# Antibody substitutions against a Bacillus helix-turn-helix protein

Our target was a helix-turn-helix family protein from Bacillus, or possibly one domain of it. The site comprised several helical stretches and adjoining loops.

Target sequence: MIFTLGQTLNELGITKNKLAVEAKIRHNTISDLVNGDASSIRMDTLQSIIDTLNVFATENGIDKVYGIKDVVKHEKDV

Starting antibody Fv: VH: QITLKESGPTLVKPTQTLTLTCTFSGFSPPLSEMQVSWIRQPPGKALEWLALIIWAGSTDNNPSLKSRLTVTKDTSKNQVVLTMTNMDPVDTATYYCARVEQGFTFDYWGQGTLVTVSS VL: DIQMTQSPSSLSTSVGDRVTITCRASQGIVSDLAWYQQKPGKAPKLLIYEASSLQSGVASRFSGSGSGTDFTFTISSLQPEDVATYFCQQYYDKPLTFGQGTKLEIK

In silico complex, binder last:
Amino acid sequence: MIFTLGQTLNELGITKNKLAVEAKIRHNTISDLVNGDASSIRMDTLQSIIDTLNVFATENGIDKVYGIKDVVKHEKDV
Amino acid sequence: QITLKESGPTLVKPTQTLTLTCTFSGFSPPLSEMQVSWIRQPPGKALEWLALIIWAGSTDNNPSLKSRLTVTKDTSKNQVVLTMTNMDPVDTATYYCARVEQGFTFDYWGQGTLVTVSS
Amino acid sequence: DIQMTQSPSSLSTSVGDRVTITCRASQGIVSDLAWYQQKPGKAPKLLIYEASSLQSGVASRFSGSGSGTDFTFTISSLQPEDVATYFCQQYYDKPLTFGQGTKLEIK
């Protein structure tokens, strides 16, 4: 598993704290996802993060639709 | 290895516009992987964050300088350009470009270029 | 804006000594803090991120701790090459801000 949220936040130019506040998620939950320290994520938390990323994209005129791969993605072990 | 180098004039007069170029070398700086910030350090003073540019060309400027700063990106030349208008002697500083790492830390810096603003 | 205040402003000590530098944020920043080393005439070098995580390639004698508003940077055994100015930086909120620096010298 590769944690991609950190790069996504940099891509959008937003801080972990700004995401946490707008998504109504604890800062430590966002930090764990960014640092690769998370062992699990609730599906409603994941949806809230993605929805909030897309709100930020719209507000900043970024023409990209954010999805699960912008938070975490699977990578083949080879 | 990735390196960054600042270039541009070392002396400008008050009211003039400063243009500095940050050039990458080493790995290609793909639009999606290279995000750059400009940071300055007046002699003997703290570092001051100026601006950053992200891969889509969107910029985020320090609000205290927002109207004076323009940052642009030329991926075909591996360059990021800072333009700063209406220079004043208080803007005398060493100007750095730096790669933005996850979480808005700066893991690779250019060597810096001293810009003196004086008559 | 979040102000970062470092202490002490300068420090002179001996090779092999333990060095401690503190950084205080004007509001809580959780652990969104980095430490940099800047040698005279050179660009800063990132040493520590997330208050305590060591950047790749950085010597293990460097460490950081703290959360909230109070942070500590430590060199466990000072080496001659560690003569530099050390800065903290917060990245909890924009604008990104730096401490004023601590100049470290050898007696």
């Amino acid at each position: 598993m590769i944690f991609t949220l950190g790069q996504t936040l940099n891509e959008l130019g937003i801080t972990k704290n700004k995401l946490a506040v707008e998504a109504k998620i604890r800062h430590n939950t966002i930090s764990d996802l960014v640092n690769g320290d998370a062992s699990s994520i609730r599906m409603d938390t994941l949806q809230s993060i993605i929805d909030t990323l897309n709100v930020f994209a719209t507000e900043n005129g970024i023409d990209k639709v954010y999805g699960i791969k912008d938070v975490v993605k699977h990578e083949k072990d080879v | 290895q990735i390196t960054l180098k600042e270039s541009g004039p070392t002396l400008v007069k008050p009211t003039q516009t400063l243009t500095l170029t940050c050039t990458f070398s080493g790995f290609s700086p793909p639009l999606s992987e290279m995000q750059v910030s400009w940071i300055r350090q007046p002699p003997g003073k703290a570092l001051e964050w100026l601006a950053l540019i992200i891969w889509a060309g969107s910029t985020d400027n320090n609000p205290s300088l927002k109207s004076r700063l323009t940052v642009t990106k030329d991926t075909s030349k591996n360059q990021v350009v800072l333009t700063m208008t209406n220079m004043d002697p208080v803007d005398t500083a060493t100007y750095y470009c730096a790669r933005v790492e996850q979480g808005f830390t700066f893991d690779y810096w250019g060597q810096g270029t001293l810009v003196t603003v004086s008559s | 804006d979040i102000q970062m205040t470092q202490s002490p402003s300068s420090l002179s000590t001996s090779v092999g000594d333990r060095v401690t530098i503190t950084c205080r944020a004007s509001q809580g920043i959780v652990s969104d803090l980095a430490w940099y080393q800047q040698k005279p005439g050179k660009a800063p070098k990132l040493l520590i991120y997330e208050a305590s995580s060591l950047q790749s390639g950085v010597a293990s004698r460097f460490s950081g701790s703290g959360s909230g508003t109070d942070f500590t940077f430590t060199i466990s055994s000072l080496q001659p090459e560690d003569v530099a100015t050390y800065f903290c930086q917060q990245y909890y909120d924009k604008p990104l801000t730096f401490g004023q620096g601590t100049k470290l010298e050898i007696k």

All structures and outcomes were computed rather than measured, with each change in binding inferred from a model's assessment of the interface. Residues were numbered sequentially along each chain.

In the starting model, the heavy chain lay against target Asn10 through Thr15, while the light chain met target Lys16, Asn17, His27 and their neighbours. Each round was compared with the parent sequence, meaning the best design so far.

1. We began with heavy-chain Ser58Arg, in CDR-H2, where serine had no consistent target contact. The substitution was predicted to be advantageous and entered the parent sequence. Arginine hydrogen-bonded to the backbone of target Glu11 and Leu12 and rested against Ile62, probably because its length brought donors within reach of backbone carbonyls.

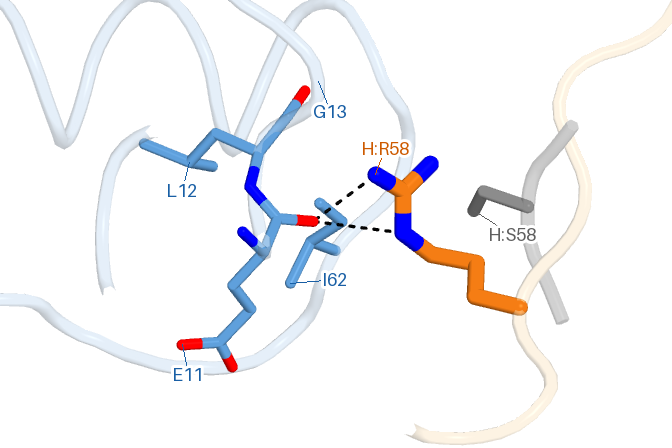
Heavy-chain Ser58Arg, with the old side chain gray, the new one orange, and target Glu11, Leu12 and Ile62 blue. Each close-up shows one of several predicted models, with close polar atoms joined by dashes; a bond that most other predictions lack is treated as absent in the text.

2. Light-chain Tyr92Glu replaced a CDR-L3 ring that now lay against target Asn17, Lys18 and Val21. This was predicted to be severely damaging. No reliable pose emerged, suggesting that a charged side chain could not replace the broad aromatic surface.

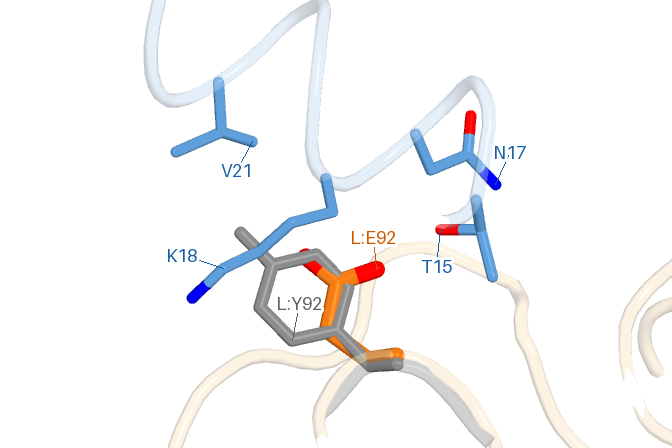
Light-chain Tyr92Glu, overlaid on the parent pose, with target Asn17, Lys18 and Val21.

3. In CDR-H3, heavy-chain Glu101Ser removed a glutamate without a steady target partner. The change was predicted to be tolerated but neutral, and was not kept. Serine only grazed target Asn10, so little was apparently gained or lost.

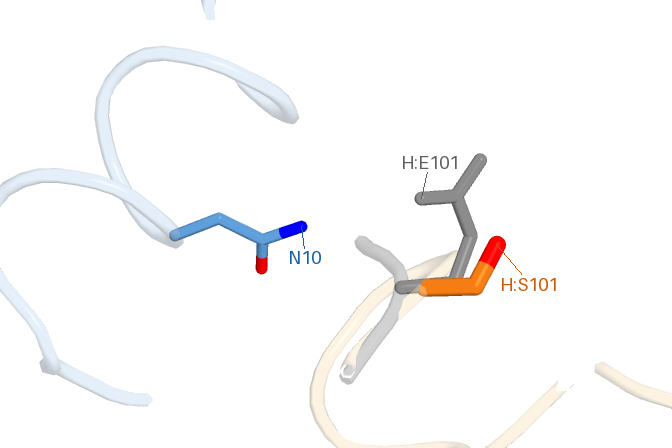
Heavy-chain Glu101Ser near target Asn10, with the parent overlaid on the new pose.

4. Heavy-chain Trp55Arg came with light-chain Asp32Val/Tyr91Thr. The CDR-H2 tryptophan had leaned on target Glu11, the CDR-L1 aspartate had hydrogen-bonded to target Thr15 and Asn17, and the CDR-L3 tyrosine had brushed Thr15. Together they were predicted to be very damaging, leaving no trustworthy pose. Blame could not be assigned from this round alone.

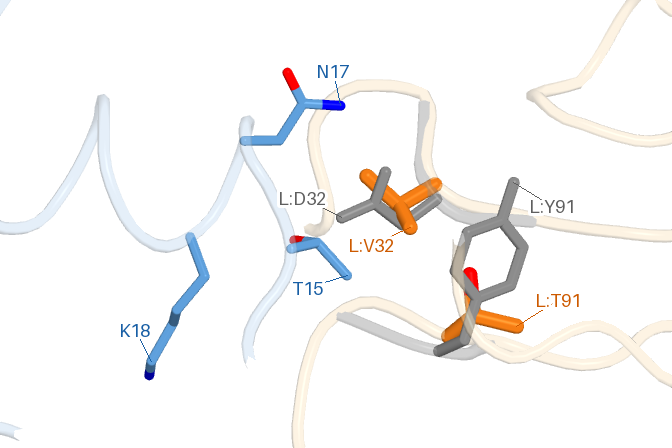
Light-chain Asp32Val/Tyr91Thr, overlaid on the parent pose, with target Thr15 and Asn17.

5. Light-chain Asp32Asn changed only that partner of target Thr15 and Asn17. The prediction was strongly damaging, and the complex could not be placed reliably. Asparagine is similar in size but neutral, so the charge probably mattered.

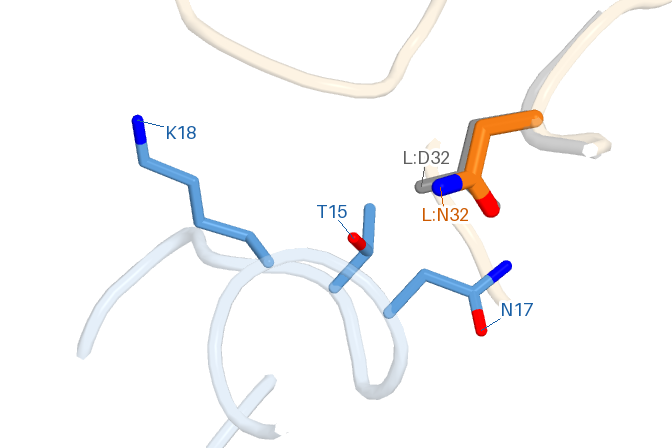
Light-chain Asp32Asn, overlaid on the parent pose, with target Thr15 and Asn17.

6. Next came heavy-chain Phe104His with light-chain Glu50Arg/Tyr91Arg. The CDR-H3 phenylalanine had covered target Gly13, Ile14 and Thr15, the CDR-L2 glutamate had formed a salt bridge with target Lys16, and the tyrosine had skimmed Thr15. The set was predicted to be highly damaging. No dependable pose remained. Positive charge near target Lys16 was a plausible cause, though no substitution was isolated.

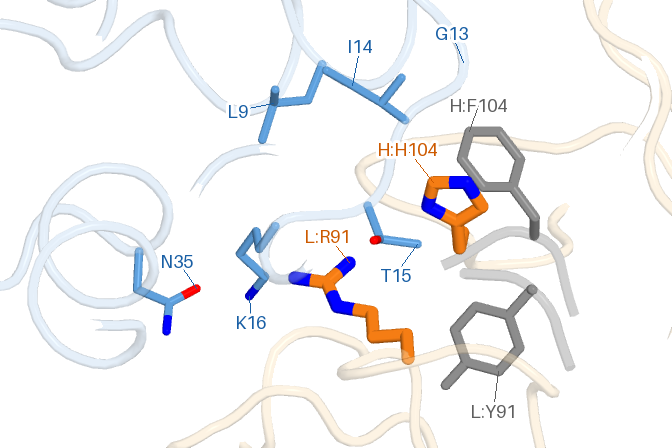
Heavy-chain Phe104His and light-chain Tyr91Arg with target Gly13 through Lys16.

7. Light-chain Asp32Ala removed the carboxylate that bonded to target Thr15 and Asn17. It was predicted to be severely damaging, with the pose unresolved. A methyl group presumably offered these polar residues too little.

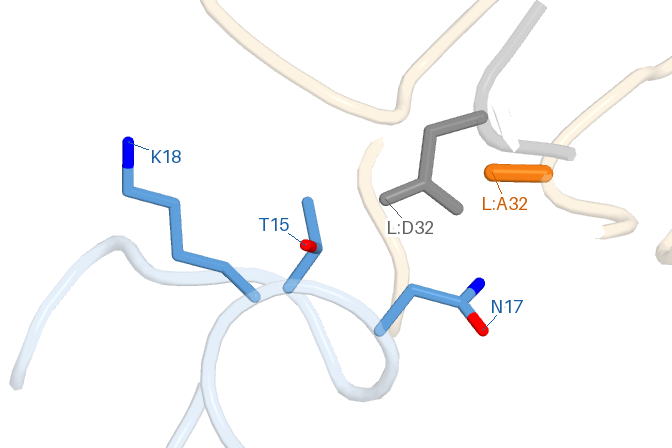
Light-chain Asp32Ala with target Thr15, Asn17 and Lys18.

8. Light-chain Asp32Glu kept the charge beside target Thr15 and Asn17 while lengthening the side chain by one carbon. The modelled effect was very damaging, and no credible pose formed. Charge alone therefore seemed insufficient without the right reach.

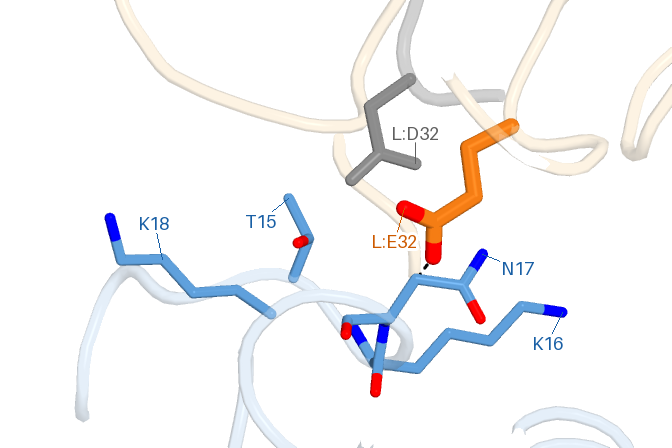
Light-chain Asp32Glu with target Thr15 through Lys18.

9. Next door, light-chain Ser31Tyr replaced a serine hydrogen-bonded to target Asn17. Tyrosine was predicted to be tolerated, without benefit, so the parent sequence stood. The ring lay against Asn17, perhaps offsetting the lost bond.

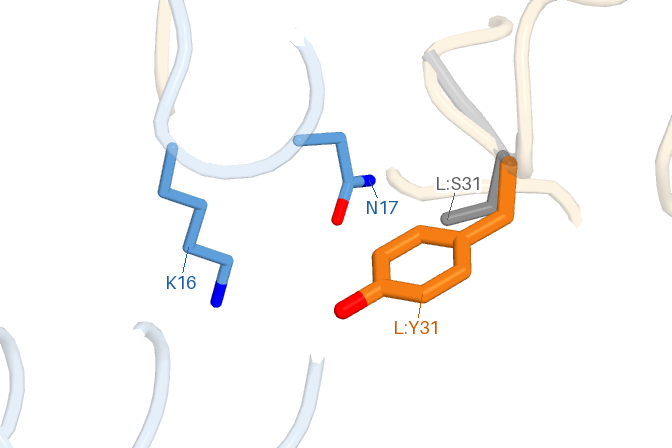
Light-chain Ser31Tyr with target Lys16 and Asn17.

10. Light-chain Val30Asn altered a CDR-L1 valine nestled against target Asn17 and His27. This was predicted to be damaging. Asparagine hydrogen-bonded to His27, and heavy-chain Glu101 gained a backbone bond to target Asn10, but these apparently failed to repay the lost packing.

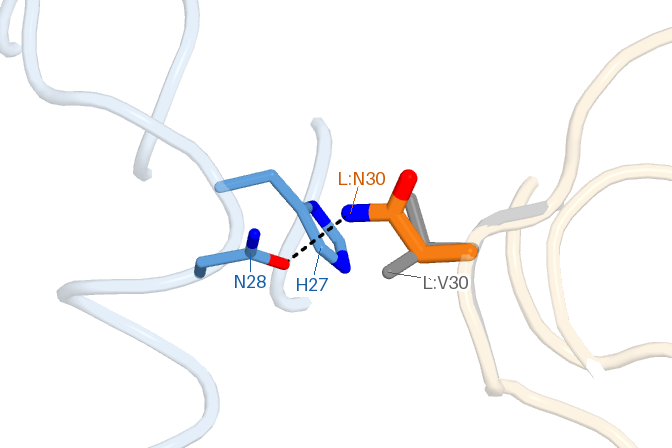
Light-chain Val30Asn near target His27 and Asn28, with the parent overlaid on the new pose.

11. With light-chain Tyr92Gly, the side chain touching target Asn17, Lys18 and Val21 was removed entirely. The computed outcome was highly damaging, with no settled pose. Since glutamate had fared similarly, loss of the tyrosine seemed the common cause.

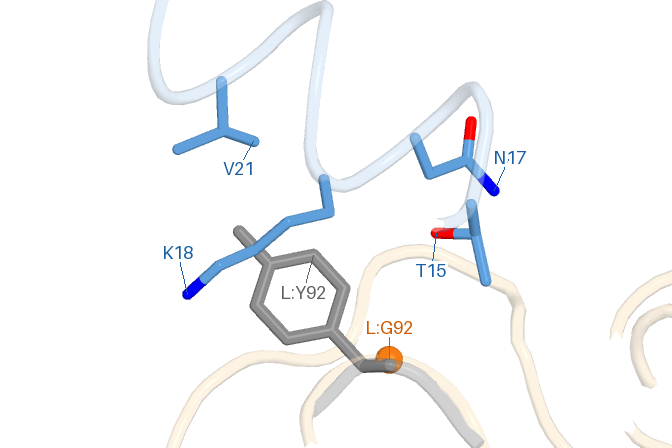
Light-chain Tyr92Gly, overlaid on the parent pose, with target Asn17, Lys18 and Val21.

12. Heavy-chain Trp55Arg, now alone, replaced the ring resting on target Glu11. It was predicted to be advantageous and was carried forward. Arginine made only glancing contact with target Gln7 and Asn10, which did not explain the gain. The result did point to the light-chain pair as the trouble in round 4.

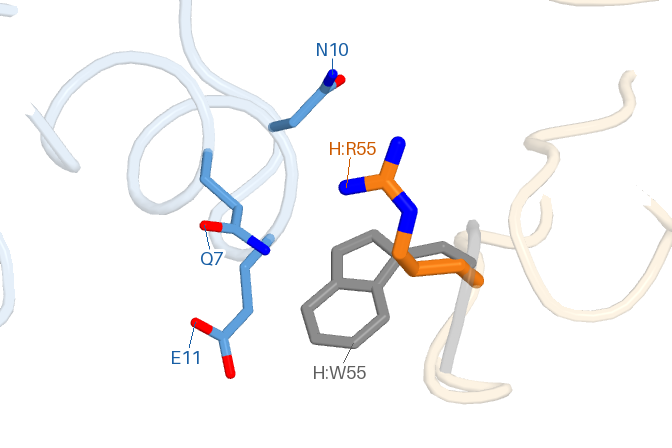
Heavy-chain Trp55Arg with target Gln7, Asn10 and Glu11.

13. Light-chain Val30Ser revisited the valine against target Asn17 and His27. Serine was predicted to be damaging. It touched and hydrogen-bonded to His27 in a shifted pose. Heavy-chain Arg55 gained a salt bridge to target Glu11, while heavy-chain Ile54 and Arg58 lost their contacts with that residue. As with asparagine, lost valine packing may have contributed.

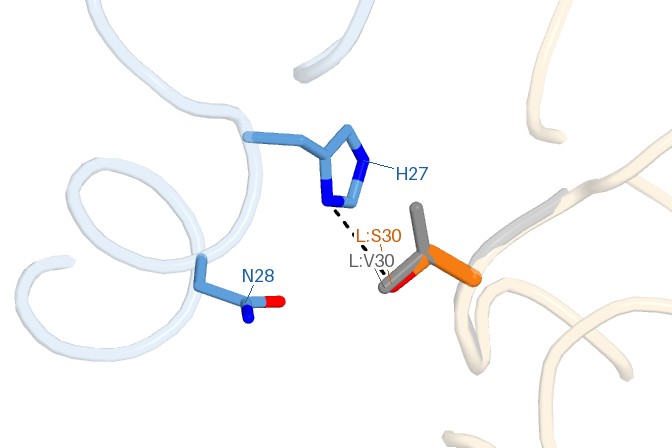
Light-chain Val30Ser near target His27 and Asn28, with the parent overlaid on the new pose.

14. Light-chain Asp32Lys reversed the charge facing target Thr15 and Asn17. The reversal was predicted to be severely damaging and gave no reliable pose. Lysine had neither aspartate's charge nor its length, and nearby target lysines may have repelled it.

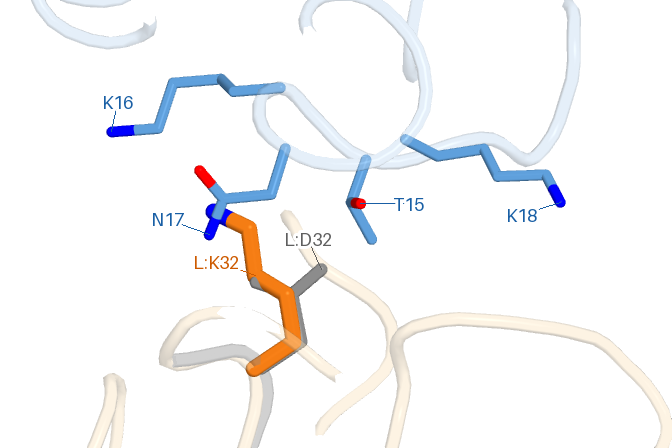
Light-chain Asp32Lys, overlaid on the parent pose, with target Thr15 through Lys18.

15. Heavy-chain Arg58Ser restored serine where arginine had bonded to the backbone of target Glu11 and Leu12 and touched Ile62. Going back was predicted to be strongly damaging. The pose moved and serine found no lasting partner, supporting the idea that reach mattered here.

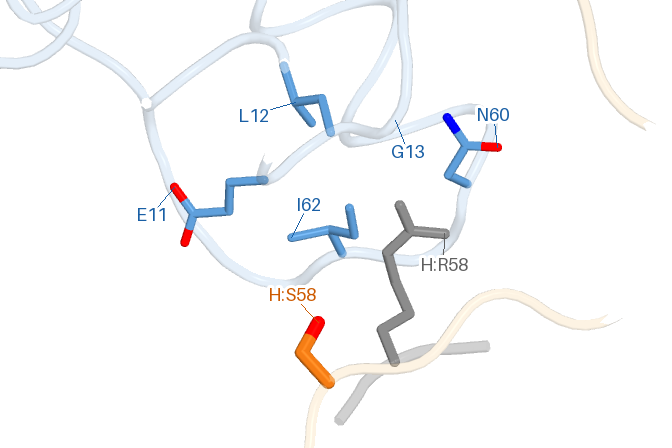
Heavy-chain Arg58Ser with target Glu11, Leu12 and Ile62.

16. Heavy-chain Glu101Ser was combined with light-chain Val30Ser/Ser53Leu. The valine had touched target Asn17 and His27, while neither the glutamate nor the CDR-L2 serine had a steady contact. Predicted to be advantageous, the combination became the parent sequence. In a shifted pose, heavy-chain Ser101 made a backbone hydrogen bond to target Asn10, light-chain Ser30 bonded to target His27, and light-chain Leu53 grazed target Asn35. Heavy-chain Gln35 and Ile54 gained packing, although heavy-chain Arg58 and light-chain Ser31 lost contacts. Singly, the first substitution had been neutral, the second damaging and the third untested, so credit belonged only to the set.

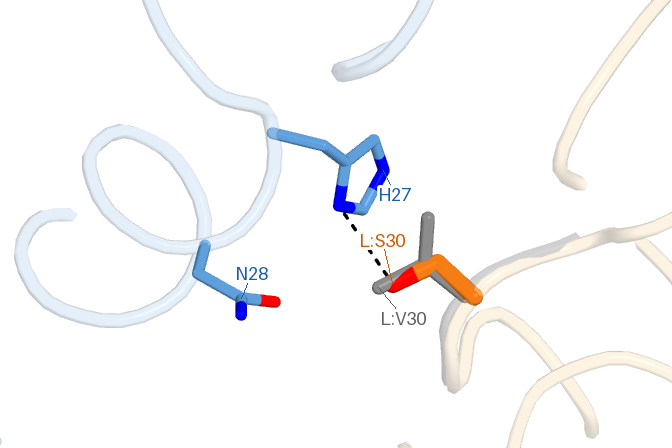
Light-chain Val30Ser near target His27 and Asn28, with the parent overlaid on the new pose.

17. Heavy-chain Phe104Asn exchanged the ring covering target Asn10, Gly13, Ile14 and Thr15 for a small amide. The exchange was predicted to be very damaging. Asparagine scarcely reached that surface, and heavy-chain Ile54 lost contact with target Glu11. The loop probably needed a broad, nonpolar partner.

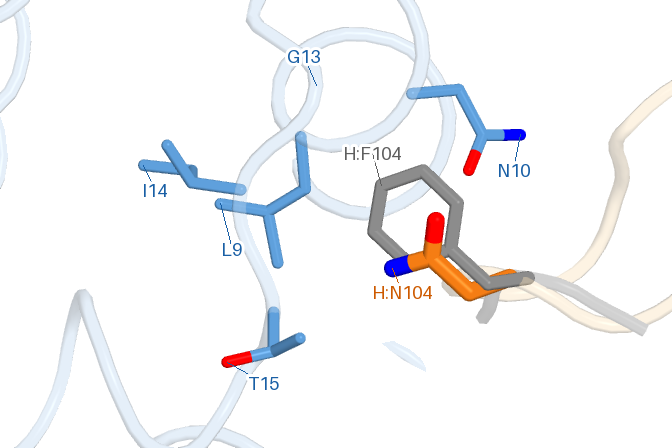
Heavy-chain Phe104Asn with target Asn10, Gly13, Ile14 and Thr15.

18. Heavy-chain Arg58Ser/Ser101Leu accompanied light-chain Lys94Phe. Arginine had bonded to target Asn60 and the Leu12 backbone, serine had made a backbone bond to target Asn10, and the CDR-L3 lysine had bonded to the target's Gly13 backbone while touching Thr15. The trio was predicted to be highly damaging. Leucine kept the Asn10 bond and phenylalanine still touched Thr15, but the arginine and lysine bonds vanished. Those losses probably contributed, consistent with round 15, though their shares were unknown.

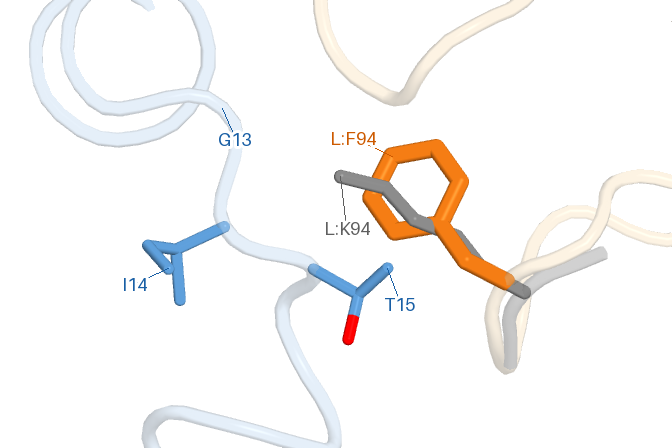
Light-chain Lys94Phe with target Gly13, Ile14 and Thr15.

The best design came from round 16, carrying heavy-chain Trp55Arg/Ser58Arg/Glu101Ser and light-chain Val30Ser/Ser53Leu. Its interface was confidently modelled, and its predicted binding was far better than the start's.

Final sequence: VH: QITLKESGPTLVKPTQTLTLTCTFSGFSPPLSEMQVSWIRQPPGKALEWLALIIRAGRTDNNPSLKSRLTVTKDTSKNQVVLTMTNMDPVDTATYYCARVSQGFTFDYWGQGTLVTVSS VL: DIQMTQSPSSLSTSVGDRVTITCRASQGISSDLAWYQQKPGKAPKLLIYEASLLQSGVASRFSGSGSGTDFTFTISSLQPEDVATYFCQQYYDKPLTFGQGTKLEIK

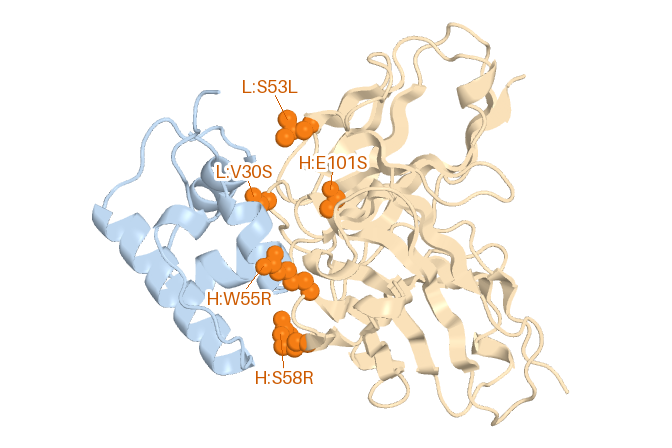
The final complex, with the target pale blue, the antibody pale orange, and side chains differing from the start as orange spheres.

So what did this target want? On the heavy chain, the predictions favored Phe104 across the target's Gly13 to Thr15 loop, and a long hydrogen-bond donor, Arg58, reaching the target's Leu12 backbone. They also preferred arginine to tryptophan at heavy-chain position 55, where it ultimately paired with target Glu11.

On the light chain, they favored aromatic Tyr92 against target Asn17, and the short, acidic Asp32, which joined light-chain Glu50 in salt bridges to target Lys16 in the final model. They argued against changing the charge or length of Asp32, or trading either aromatic anchor or Arg58 for something small. Serine at light-chain position 30 was favored only in combination, so the round 16 substitutions were best kept together.